# An antibody Fv against a bacterial helix-turn-helix protein

The starting design was an antibody Fv whose heavy chain (HC) and light chain (LC) lay across helices and loops of a bacterial helix-turn-helix domain-containing protein. Every structure and change in binding described here was predicted, and none was measured.

Target sequence: MNAEPWVTAIDVARHLGVVKDTVYRWRERKGLPAHKIGRLWKFQLSAVDEWVRAGGADDDAENGSEQK

Starting design: VH: EVQLLESGGGLVQPGGSLRLSCAASGFDFAYFYLSWVRQAPGKGLEWVSSISANGILIYYADSVKGRFTISRDNSKNTLYLQMNSLRAEDTAVYYCAREGSGGGFGFGPLDVWGQGTTVTVSS VL: QAVLTQPASLSASPGASASLTCTLRSGITKRRYFNYWYQQKPGSPPQYLLRYKSDSDKQQGSGVPSRFSGSKDASANAGILLISGLQSEDEADYYCMILQIGRLVFGGGTKLTVL

Folding the sequences together gives this model.
């Protein structure tokens, strides 16, 4: 059985090279795929990678905005 | 004091297998991502593999995927690299390294390195 | 797939400054990223120096002198390690590294010679 694990926002932050707060903001504002389990958001990296390939983590314009 | 110590290197023929170990001390091993990084003689650093603190998330360089297996035993404070189907280009010093805390940032630097163990793949 | 390119060698005089570049090609996302810098002397493992994303997002490694600093050339998509007041002990190999979608990517390294 090879069910994909549910991982934390910290794991996603490490995976994407950002801070945890950016992961939460992207979930809320940019459709980063997640599921709420209890009081915590959990993620599957396959869905996160698909969201990245669709351009979800890109800036839409050159703004120089600092993201962590 | 924080330490990492690699062992298990040696001389092996192409197609052979070898298992590397990395013994950790002086820190809470179970809290850290760990990596293997190698360096061929006279060459630069090459990332090989990383494993998450609880062992669930595993990453491999394309050059070793399907041949190498990273694992950890948190009860023994030890990181492993099982190397199968070895090739001449796998000849290198193999370092184990700790991914330091990012202080709320998800990725920290490789802040602790072992001294390395040498793997030589030659006929 | 991401590639980091560093010049193979660089020479500079004691007391001068050196600027070591690390150019990123084929990045996966269009956003700013940390460059991580390591120093390696012959016969020793690498040692962490610093990381730099921006002037507000950077970190000096423990015990690393302030004459080591990071910057970026955004137009070249390149990270820069600046070493001012060069000393003979700064003669070493220098590697940059980035994280890309869970994977670590090292540059080829620059051998700095202090003449």
């Amino acid at each position: 059985m090879n069910a994909e694990p549910w991982v934390t926002a910290i794991d996603v932050a490490r995976h994407l090279g950002v801070v945890k707060d950016t992961v939460y903001r992207w979930r809320e504002r940019k459709g980063l795929p997640a599921h709420k389990i209890g009081r915590l958001w959990k993620f599957q990296l396959s869905a996160v990678d698909e969201w990245v390939r669709a351009g979800g983590a890109d800036d839409d314009a050159e703004n120089g905005s600092e993201q962590k | 004091e924080v330490q990492l110590l690699e062992s298990g290197g040696g001389l092996v023929q192409p197609g052979g297998s070898l298992r590397l170990s990395c013994a950790a001390s002086g820190f809470d091993f179970a809290y850290f991502y760990l990596s293997w990084v190698r360096q061929a003689p006279g060459k630069g650093l090459e990332w090989v593999s990383s494993i998450s603190a609880n062992g669930i998330l595993i990453y491999y360089a394309d050059s070793v995927k399907g041949r190498f297996t990273i694992s950890r035993d948190n009860s023994k404070n030890t990181l492993y690299l099982q190397m199968n189907s070895l090739r001449a280009e796998d000849t290198a010093v193999y370092y184990c390294a700790r991914e330091g805390s990012g202080g709320g940032f998800g990725f920290g630097p490789l802040d602790v390195w072992g001294q390395g163990t040498t793997v030589t793949v030659s006929s | 797939q991401a590639v980091l390119t560093q010049p193979a060698s660089l020479s500079a005089s004691p007391g001068a400054s050196a600027s070591l570049t690390c150019t990123l090609r084929s990045g996966i996302t269009k956003r700013r990223y940390f460059n991580y810098w390591y120093q390696q002397k012959p016969g020793s493992p690498p040692q962490y120096l610093l990381r730099y994303k921006s002037d507000s997002d950077k970190q000096q490694g423990s015990g690393v002198p302030s004459r080591f600093s990071g910057s970026k050339d955004a137009s070249a998509n390149a990270g820069i390690l600046l070493i001012s007041g060069l000393q003979s002990e700064d003669e070493a190999d220098y590697y940059c590294m980035i994280l890309q979608i869970g994977r670590l990517v090292f540059g080829g390294g620059t051998k700095l010679t202090v003449l």

Numbering is sequential along each chain, not by an antibody scheme. Binder residues are marked HC or LC; unmarked residues belong to the target.

The target's helical Arg14 was surrounded by HC Tyr33, HC Glu99, HC Phe107 and LC Leu99, while His15 met HC Tyr59 and LC Ile101. CDR-H2 covered Pro5, Val7 and Leu45, and CDR-H3 ran beside Val18 and Val19. CDR-L1 and CDR-L2 reached the target's C-terminal tail. Each mutant was made from, and compared with, the best design so far, called the parent.

## Around Arg14

The first mutant combined LC S56K and LC G102V. LC Ser56 grazed Glu66, and the backbone of LC Gly102 hydrogen-bonded to Arg14 and His15. Introducing these changes sharply lowered predicted affinity. No reliable pose emerged, but a branched valine may have been unable to adopt the glycine's conformation against the helix.

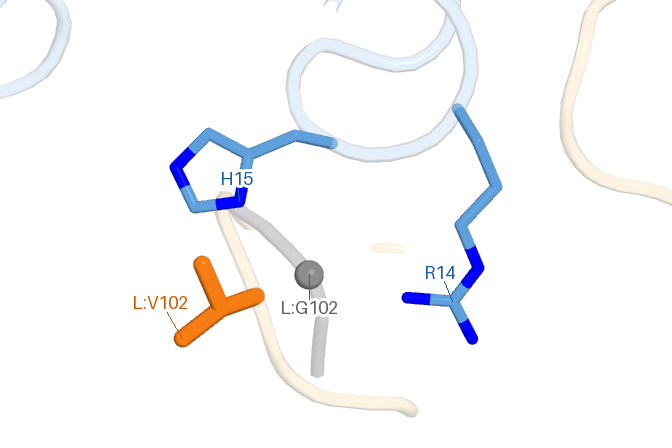
LC G102V overlaid on the parent's pose near Arg14 and His15, with the old side chain gray, the new one orange and target residues blue. In every panel, a dashed line is a polar contact in that particular model; some don't hold up in repeat predictions, and the text doesn't count them.

HC E99R and LC S54K replaced a glutamate salt-bridged to Arg14 and a serine hydrogen-bonded to Glu66. For this mutant, computed affinity declined steeply. The complex could not be placed with confidence. Repulsion from Arg14 was a plausible cause, since its negative partner had become positive.

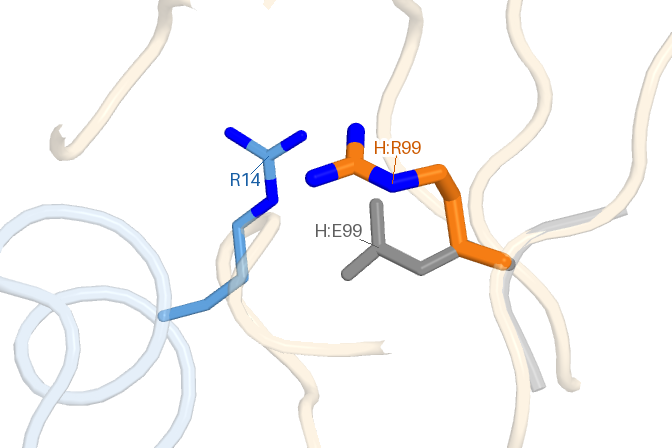
HC E99R overlaid on the parent's pose beside Arg14.

HC F105D and LC L104D put aspartates where phenylalanine had rested against Val19 and leucine had brushed Arg14. The prediction: a worse binder. HC Asp105 made a backbone hydrogen bond with Lys20 and LC Asp104 a salt bridge with Arg14, but the Fv shifted and LC Ile101 lost its packing against His15. The new polar contacts apparently did not repay the loss of hydrophobic ones.

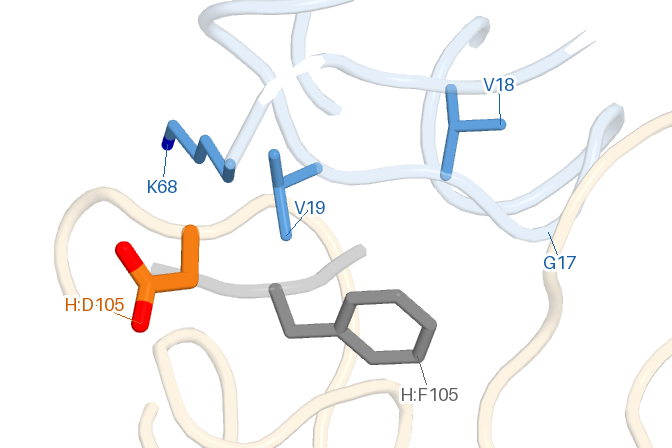
HC F105D with Gly17, Val18, Val19 and Lys68.

HC F107L and LC S54N altered a ring lying against Arg14 and the serine bonded to Glu66. Introducing them lowered modelled affinity. The pose moved, the leucine only skimmed Arg14, and the asparagine found no lasting partner. Either loss could have been responsible.

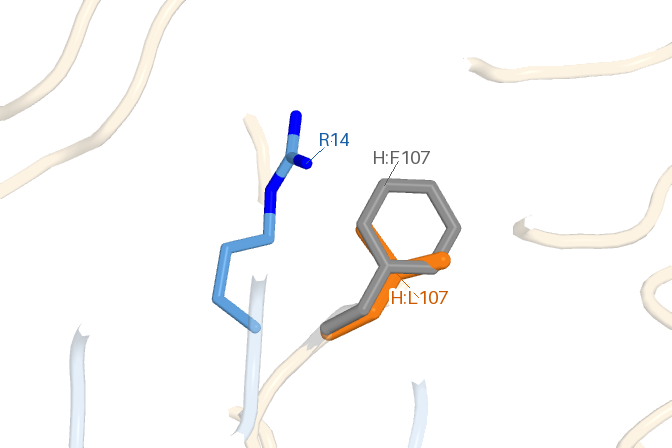
HC F107L beside Arg14.

## His15 and the loop beyond it

HC Y59R and HC F105R replaced the tyrosine that packed against and hydrogen-bonded to His15, and the phenylalanine on Val19. For this mutant, expected affinity fell greatly. No dependable structure was obtained. Flexible cations probably substituted poorly for rings on a surface already bearing Arg14 and Lys20.

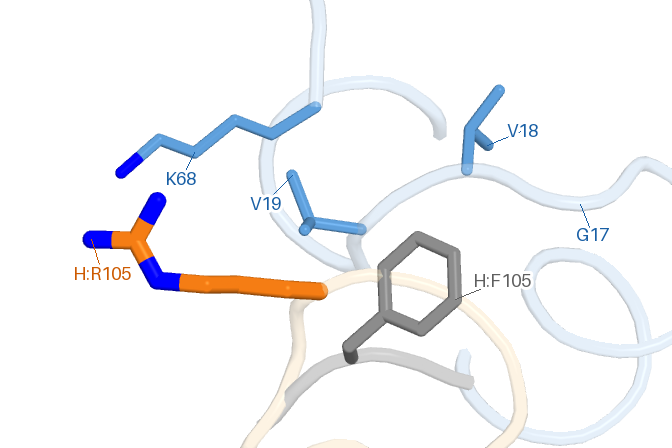
HC F105R overlaid on the parent's pose with Gly17, Val18, Val19 and Lys68.

HC F105Y added a hydroxyl to the ring on Val19, while LC L99N replaced a leucine flanking Arg14. The computed result: a much worse binder. Its pose was uncertain. Losing the leucine's nonpolar surface was the more drastic chemical change, although this pair could not separate the two effects.

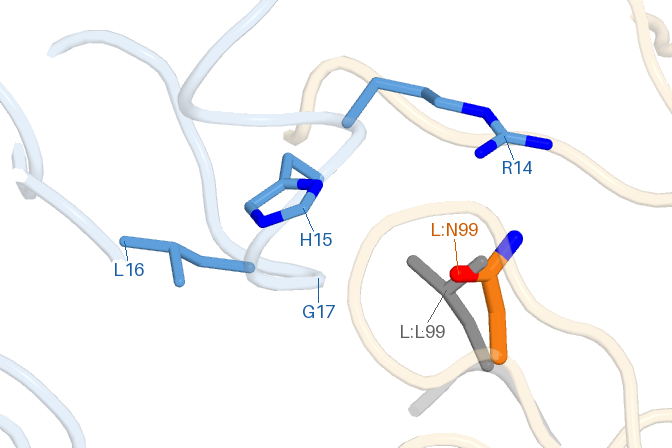
LC L99N overlaid on the parent's pose with Arg14, His15, Leu16 and Gly17.

HC G106P and LC K53A changed residues that hydrogen-bonded to the backbones of Val18 and Gln67, respectively. Introducing the pair reduced predicted affinity. Both bonds disappeared, and the proline only grazed Val19. Proline lacks an amide hydrogen and restricts the chain, which likely prevented the backbone pairing that glycine had allowed.

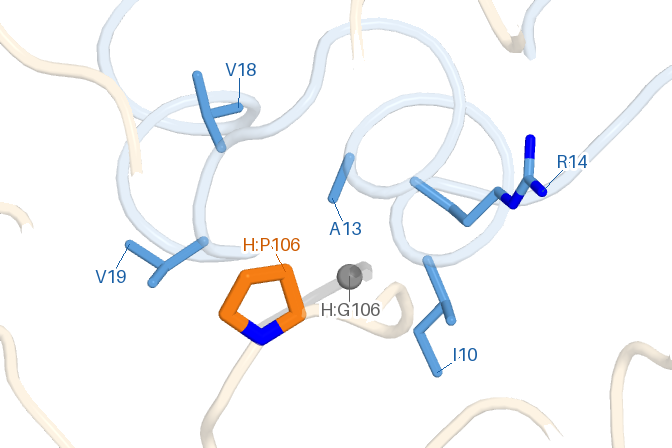
HC G106P with Ile10, Ala13, Arg14, Val18 and Val19.

HC G103E changed a glycine with no stable target contact, and HC F107Q removed the ring against Arg14. For this mutant, predicted affinity improved, and it became the parent. HC Gln107 lay against Lys20, HC Glu103 remained unengaged, and LC Arg31 gained contact with Ala57 and a hydrogen bond to the Leu16 backbone. A more polar, more negative loop may have suited the nearby basic residues, but neither change could be credited alone.

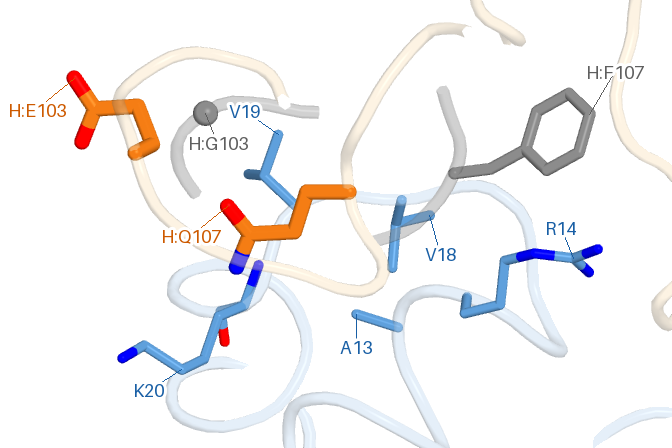
HC F107Q and HC G103E with Ala13, Arg14, Val18, Val19 and Lys20.

## The light-chain loops and the rim

LC R32K was paired with LC L99N. In the new parent, the arginine's backbone bonded to Asp59, and the leucine touched Arg14 and Gly17. The prediction: a far worse binder. Again no pose was trustworthy. Two large losses sharing LC L99N suggested that the leucine's packing mattered, though that change was never made alone.

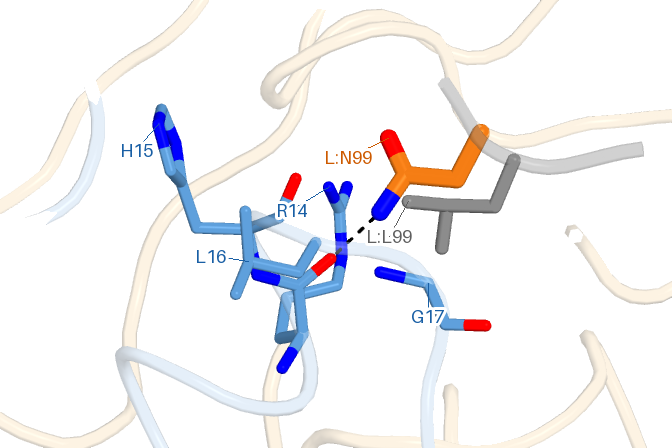
LC L99N with Arg14, His15, Leu16 and Gly17.

HC G100A and LC D57N changed two residues that had no persistent target contact in this parent. Introducing them lowered computed affinity. Neither replacement engaged the target. Elsewhere, HC Tyr59 regained its packing against His15, but hydrogen bonds from HC Ser50 to Arg14 and from LC Arg31 to Leu16 were lost. These mixed effects offered no clear explanation.

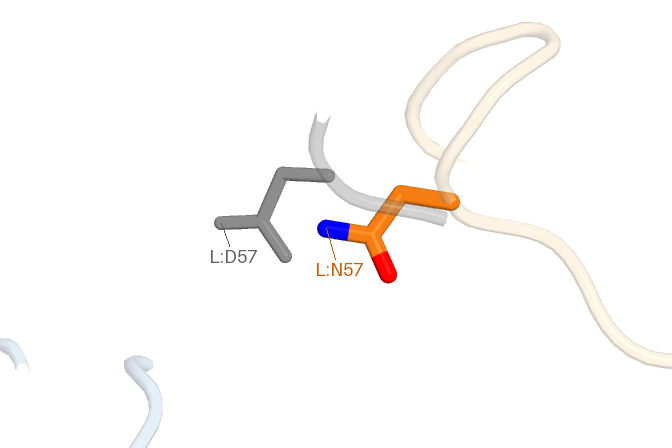
LC D57N, with no target residue close enough to be drawn.

HC G100A was next combined with LC R103N, at another position lacking a steady partner. For this mutant, modelled affinity declined sharply. Both new residues stayed unengaged, yet the Fv shifted and LC Arg31 left Ala57. Direct contacts did not explain the loss, though both alanine mutants hinted that CDR-H3 relied on the flexibility of HC Gly100.

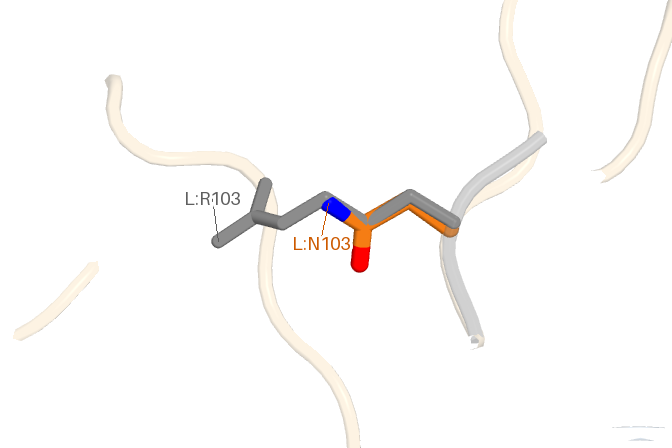
LC R103N, with no target residue within drawing range.

## The Leu45 and Val52 face

HC L57I reshaped a side chain touching Val7, Asp11 and Leu45, and HC F105Y modified a ring that now only brushed Ile10. The predicted outcome: a better binder, which became the parent. Isoleucine kept the same partners, the new tyrosine had no stable contact, and HC Tyr59 settled against His15. A subtly better fit of CDR-H2 was possible but unproven. The tolerance of HC Tyr105 here further implicated LC L99N in their earlier pairing.

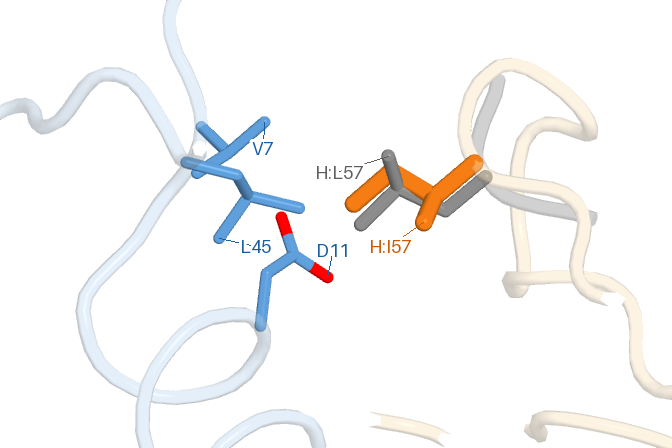
HC L57I with Val7, Asp11 and Leu45.

HC S101L enlarged a serine without a target partner, while LC I101L changed an isoleucine that held His15 by packing and a backbone hydrogen bond. Introducing both raised predicted affinity, and they were carried forward. LC Leu101 still held His15 but also reached Asp49 and Val52, whereas HC Leu101 made no lasting contact. LC Ile28 joined in at Val52, and HC Tyr105 gained Val18 and Lys68. Leucine branches farther from the backbone than isoleucine, which may have helped LC Leu101 span the two helices, although the HC change could have contributed indirectly.

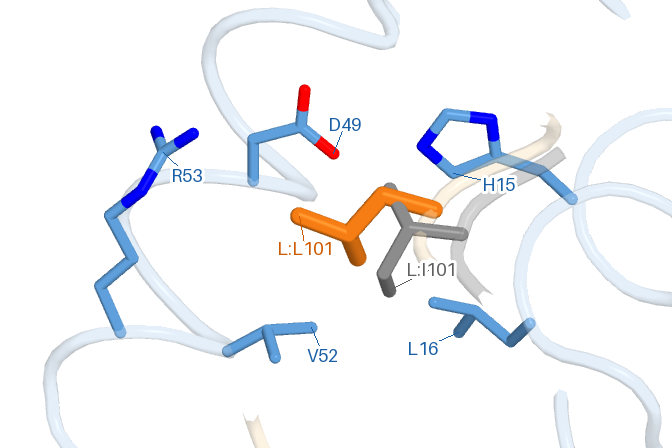
LC I101L with His15, Leu16, Asp49, Val52 and Arg53.

HC Y59R and LC S54L replaced the tyrosine holding His15 and a serine now only grazing Glu66. For this mutant, computed affinity dropped steeply. The arginine merely brushed His15 and Leu45, the leucine found no partner, and the contacts of LC Ile28 with Val52 and LC Leu101 with Asp49 were lost. Both HC Y59R mutants suggested that His15 was better served by a ring offering flat packing and a hydrogen bond together.

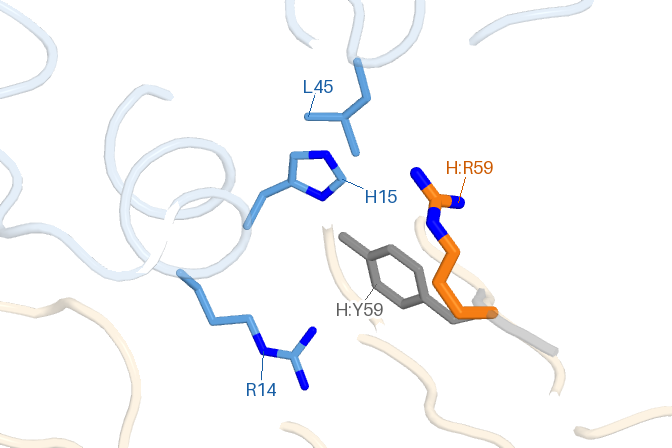
HC Y59R with Arg14, His15 and Leu45.

## The tail and the Val19 patch

LC K30N changed a lysine that lay against Asp58 and bonded through its backbone to Asp58 and Asp59; LC D57W replaced an aspartate just reaching Lys68. The prediction: a weaker binder. The asparagine lost hold of the tail. The tryptophan covered Val19 and Lys68, but HC Tyr105 lost both, along with Val18. The larger ring seemed to displace existing packing instead of adding to it.

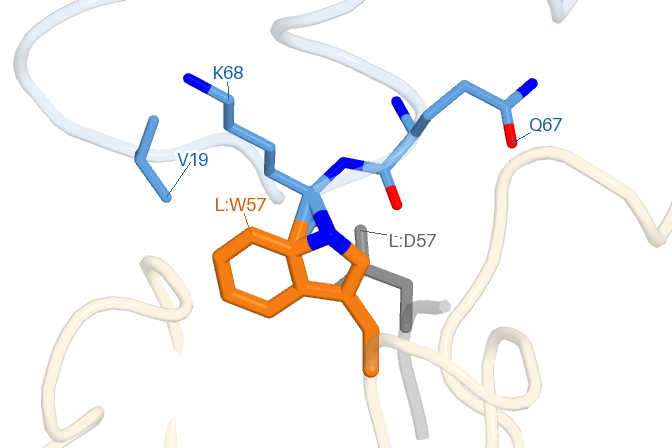
LC D57W with Val19, Gln67 and Lys68.

HC Y33D removed a tyrosine that hydrogen-bonded to Asp11 and flanked Arg14, and HC Y105I removed the ring on Val18, Val19 and Lys68. Introducing these changes greatly lowered expected affinity. The aspartate formed a salt bridge with Arg14, but the isoleucine made no steady contact, and LC Leu99 lost Arg14 and Leu16. As with LC L104D, an extra salt bridge apparently could not make up for lost packing.

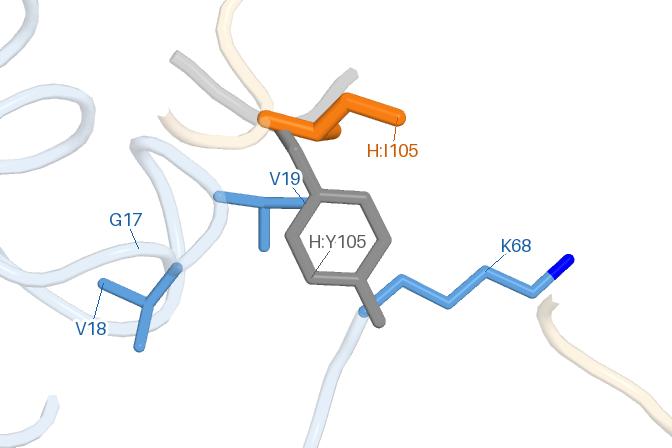
HC Y105I with Gly17, Val18, Val19 and Lys68.

## The whole interface

The best design carried HC L57I, HC S101L, HC G103E, HC F105Y, HC F107Q and LC I101L. It was predicted to bind far better than the starting design, and its interface was modelled with confidence.

Final design: VH: EVQLLESGGGLVQPGGSLRLSCAASGFDFAYFYLSWVRQAPGKGLEWVSSISANGIIIYYADSVKGRFTISRDNSKNTLYLQMNSLRAEDTAVYYCAREGLGEGYGQGPLDVWGQGTTVTVSS VL: QAVLTQPASLSASPGASASLTCTLRSGITKRRYFNYWYQQKPGSPPQYLLRYKSDSDKQQGSGVPSRFSGSKDASANAGILLISGLQSEDEADYYCMILQLGRLVFGGGTKLTVL

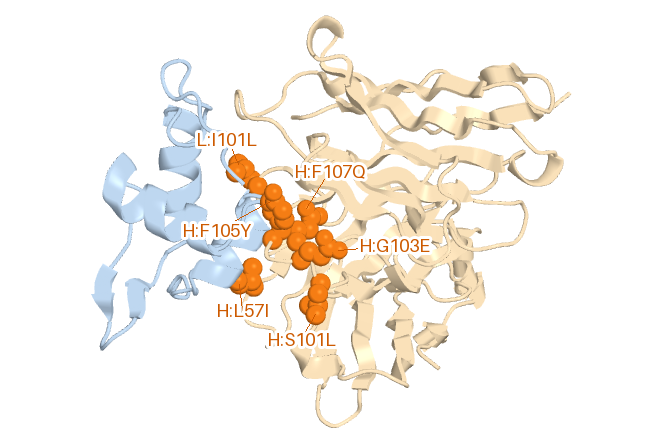
The final complex, with the target pale blue, the binder pale orange and side chains that differ from the start as orange spheres.

The predictions favored a binder built around Arg14 and His15. Arg14 was best served by one acidic partner, HC Glu99, with packing from aromatic HC Tyr33 and aliphatic LC Leu99; polar HC Gln107 could complete the enclosure. His15 favored the hydrogen-bonding ring of HC Tyr59 and an LC Leu101 that also reached Val52. Around this center, the preferred design placed branched, nonpolar HC Ile57 against Val7 and Leu45, aromatic HC Tyr105 on Val18 and Val19, and basic LC Lys30, LC Arg31 and LC Arg32 along the acidic tail.

The predictions also favored keeping HC Gly106 and LC Gly102, whose backbones paired with the target's, and probably HC Gly100. They disfavored positive charge facing Arg14, charged replacements for interface rings, and bulk that competed for an occupied patch. Because every mutant carried two changes, these preferences for individual positions remained inferences.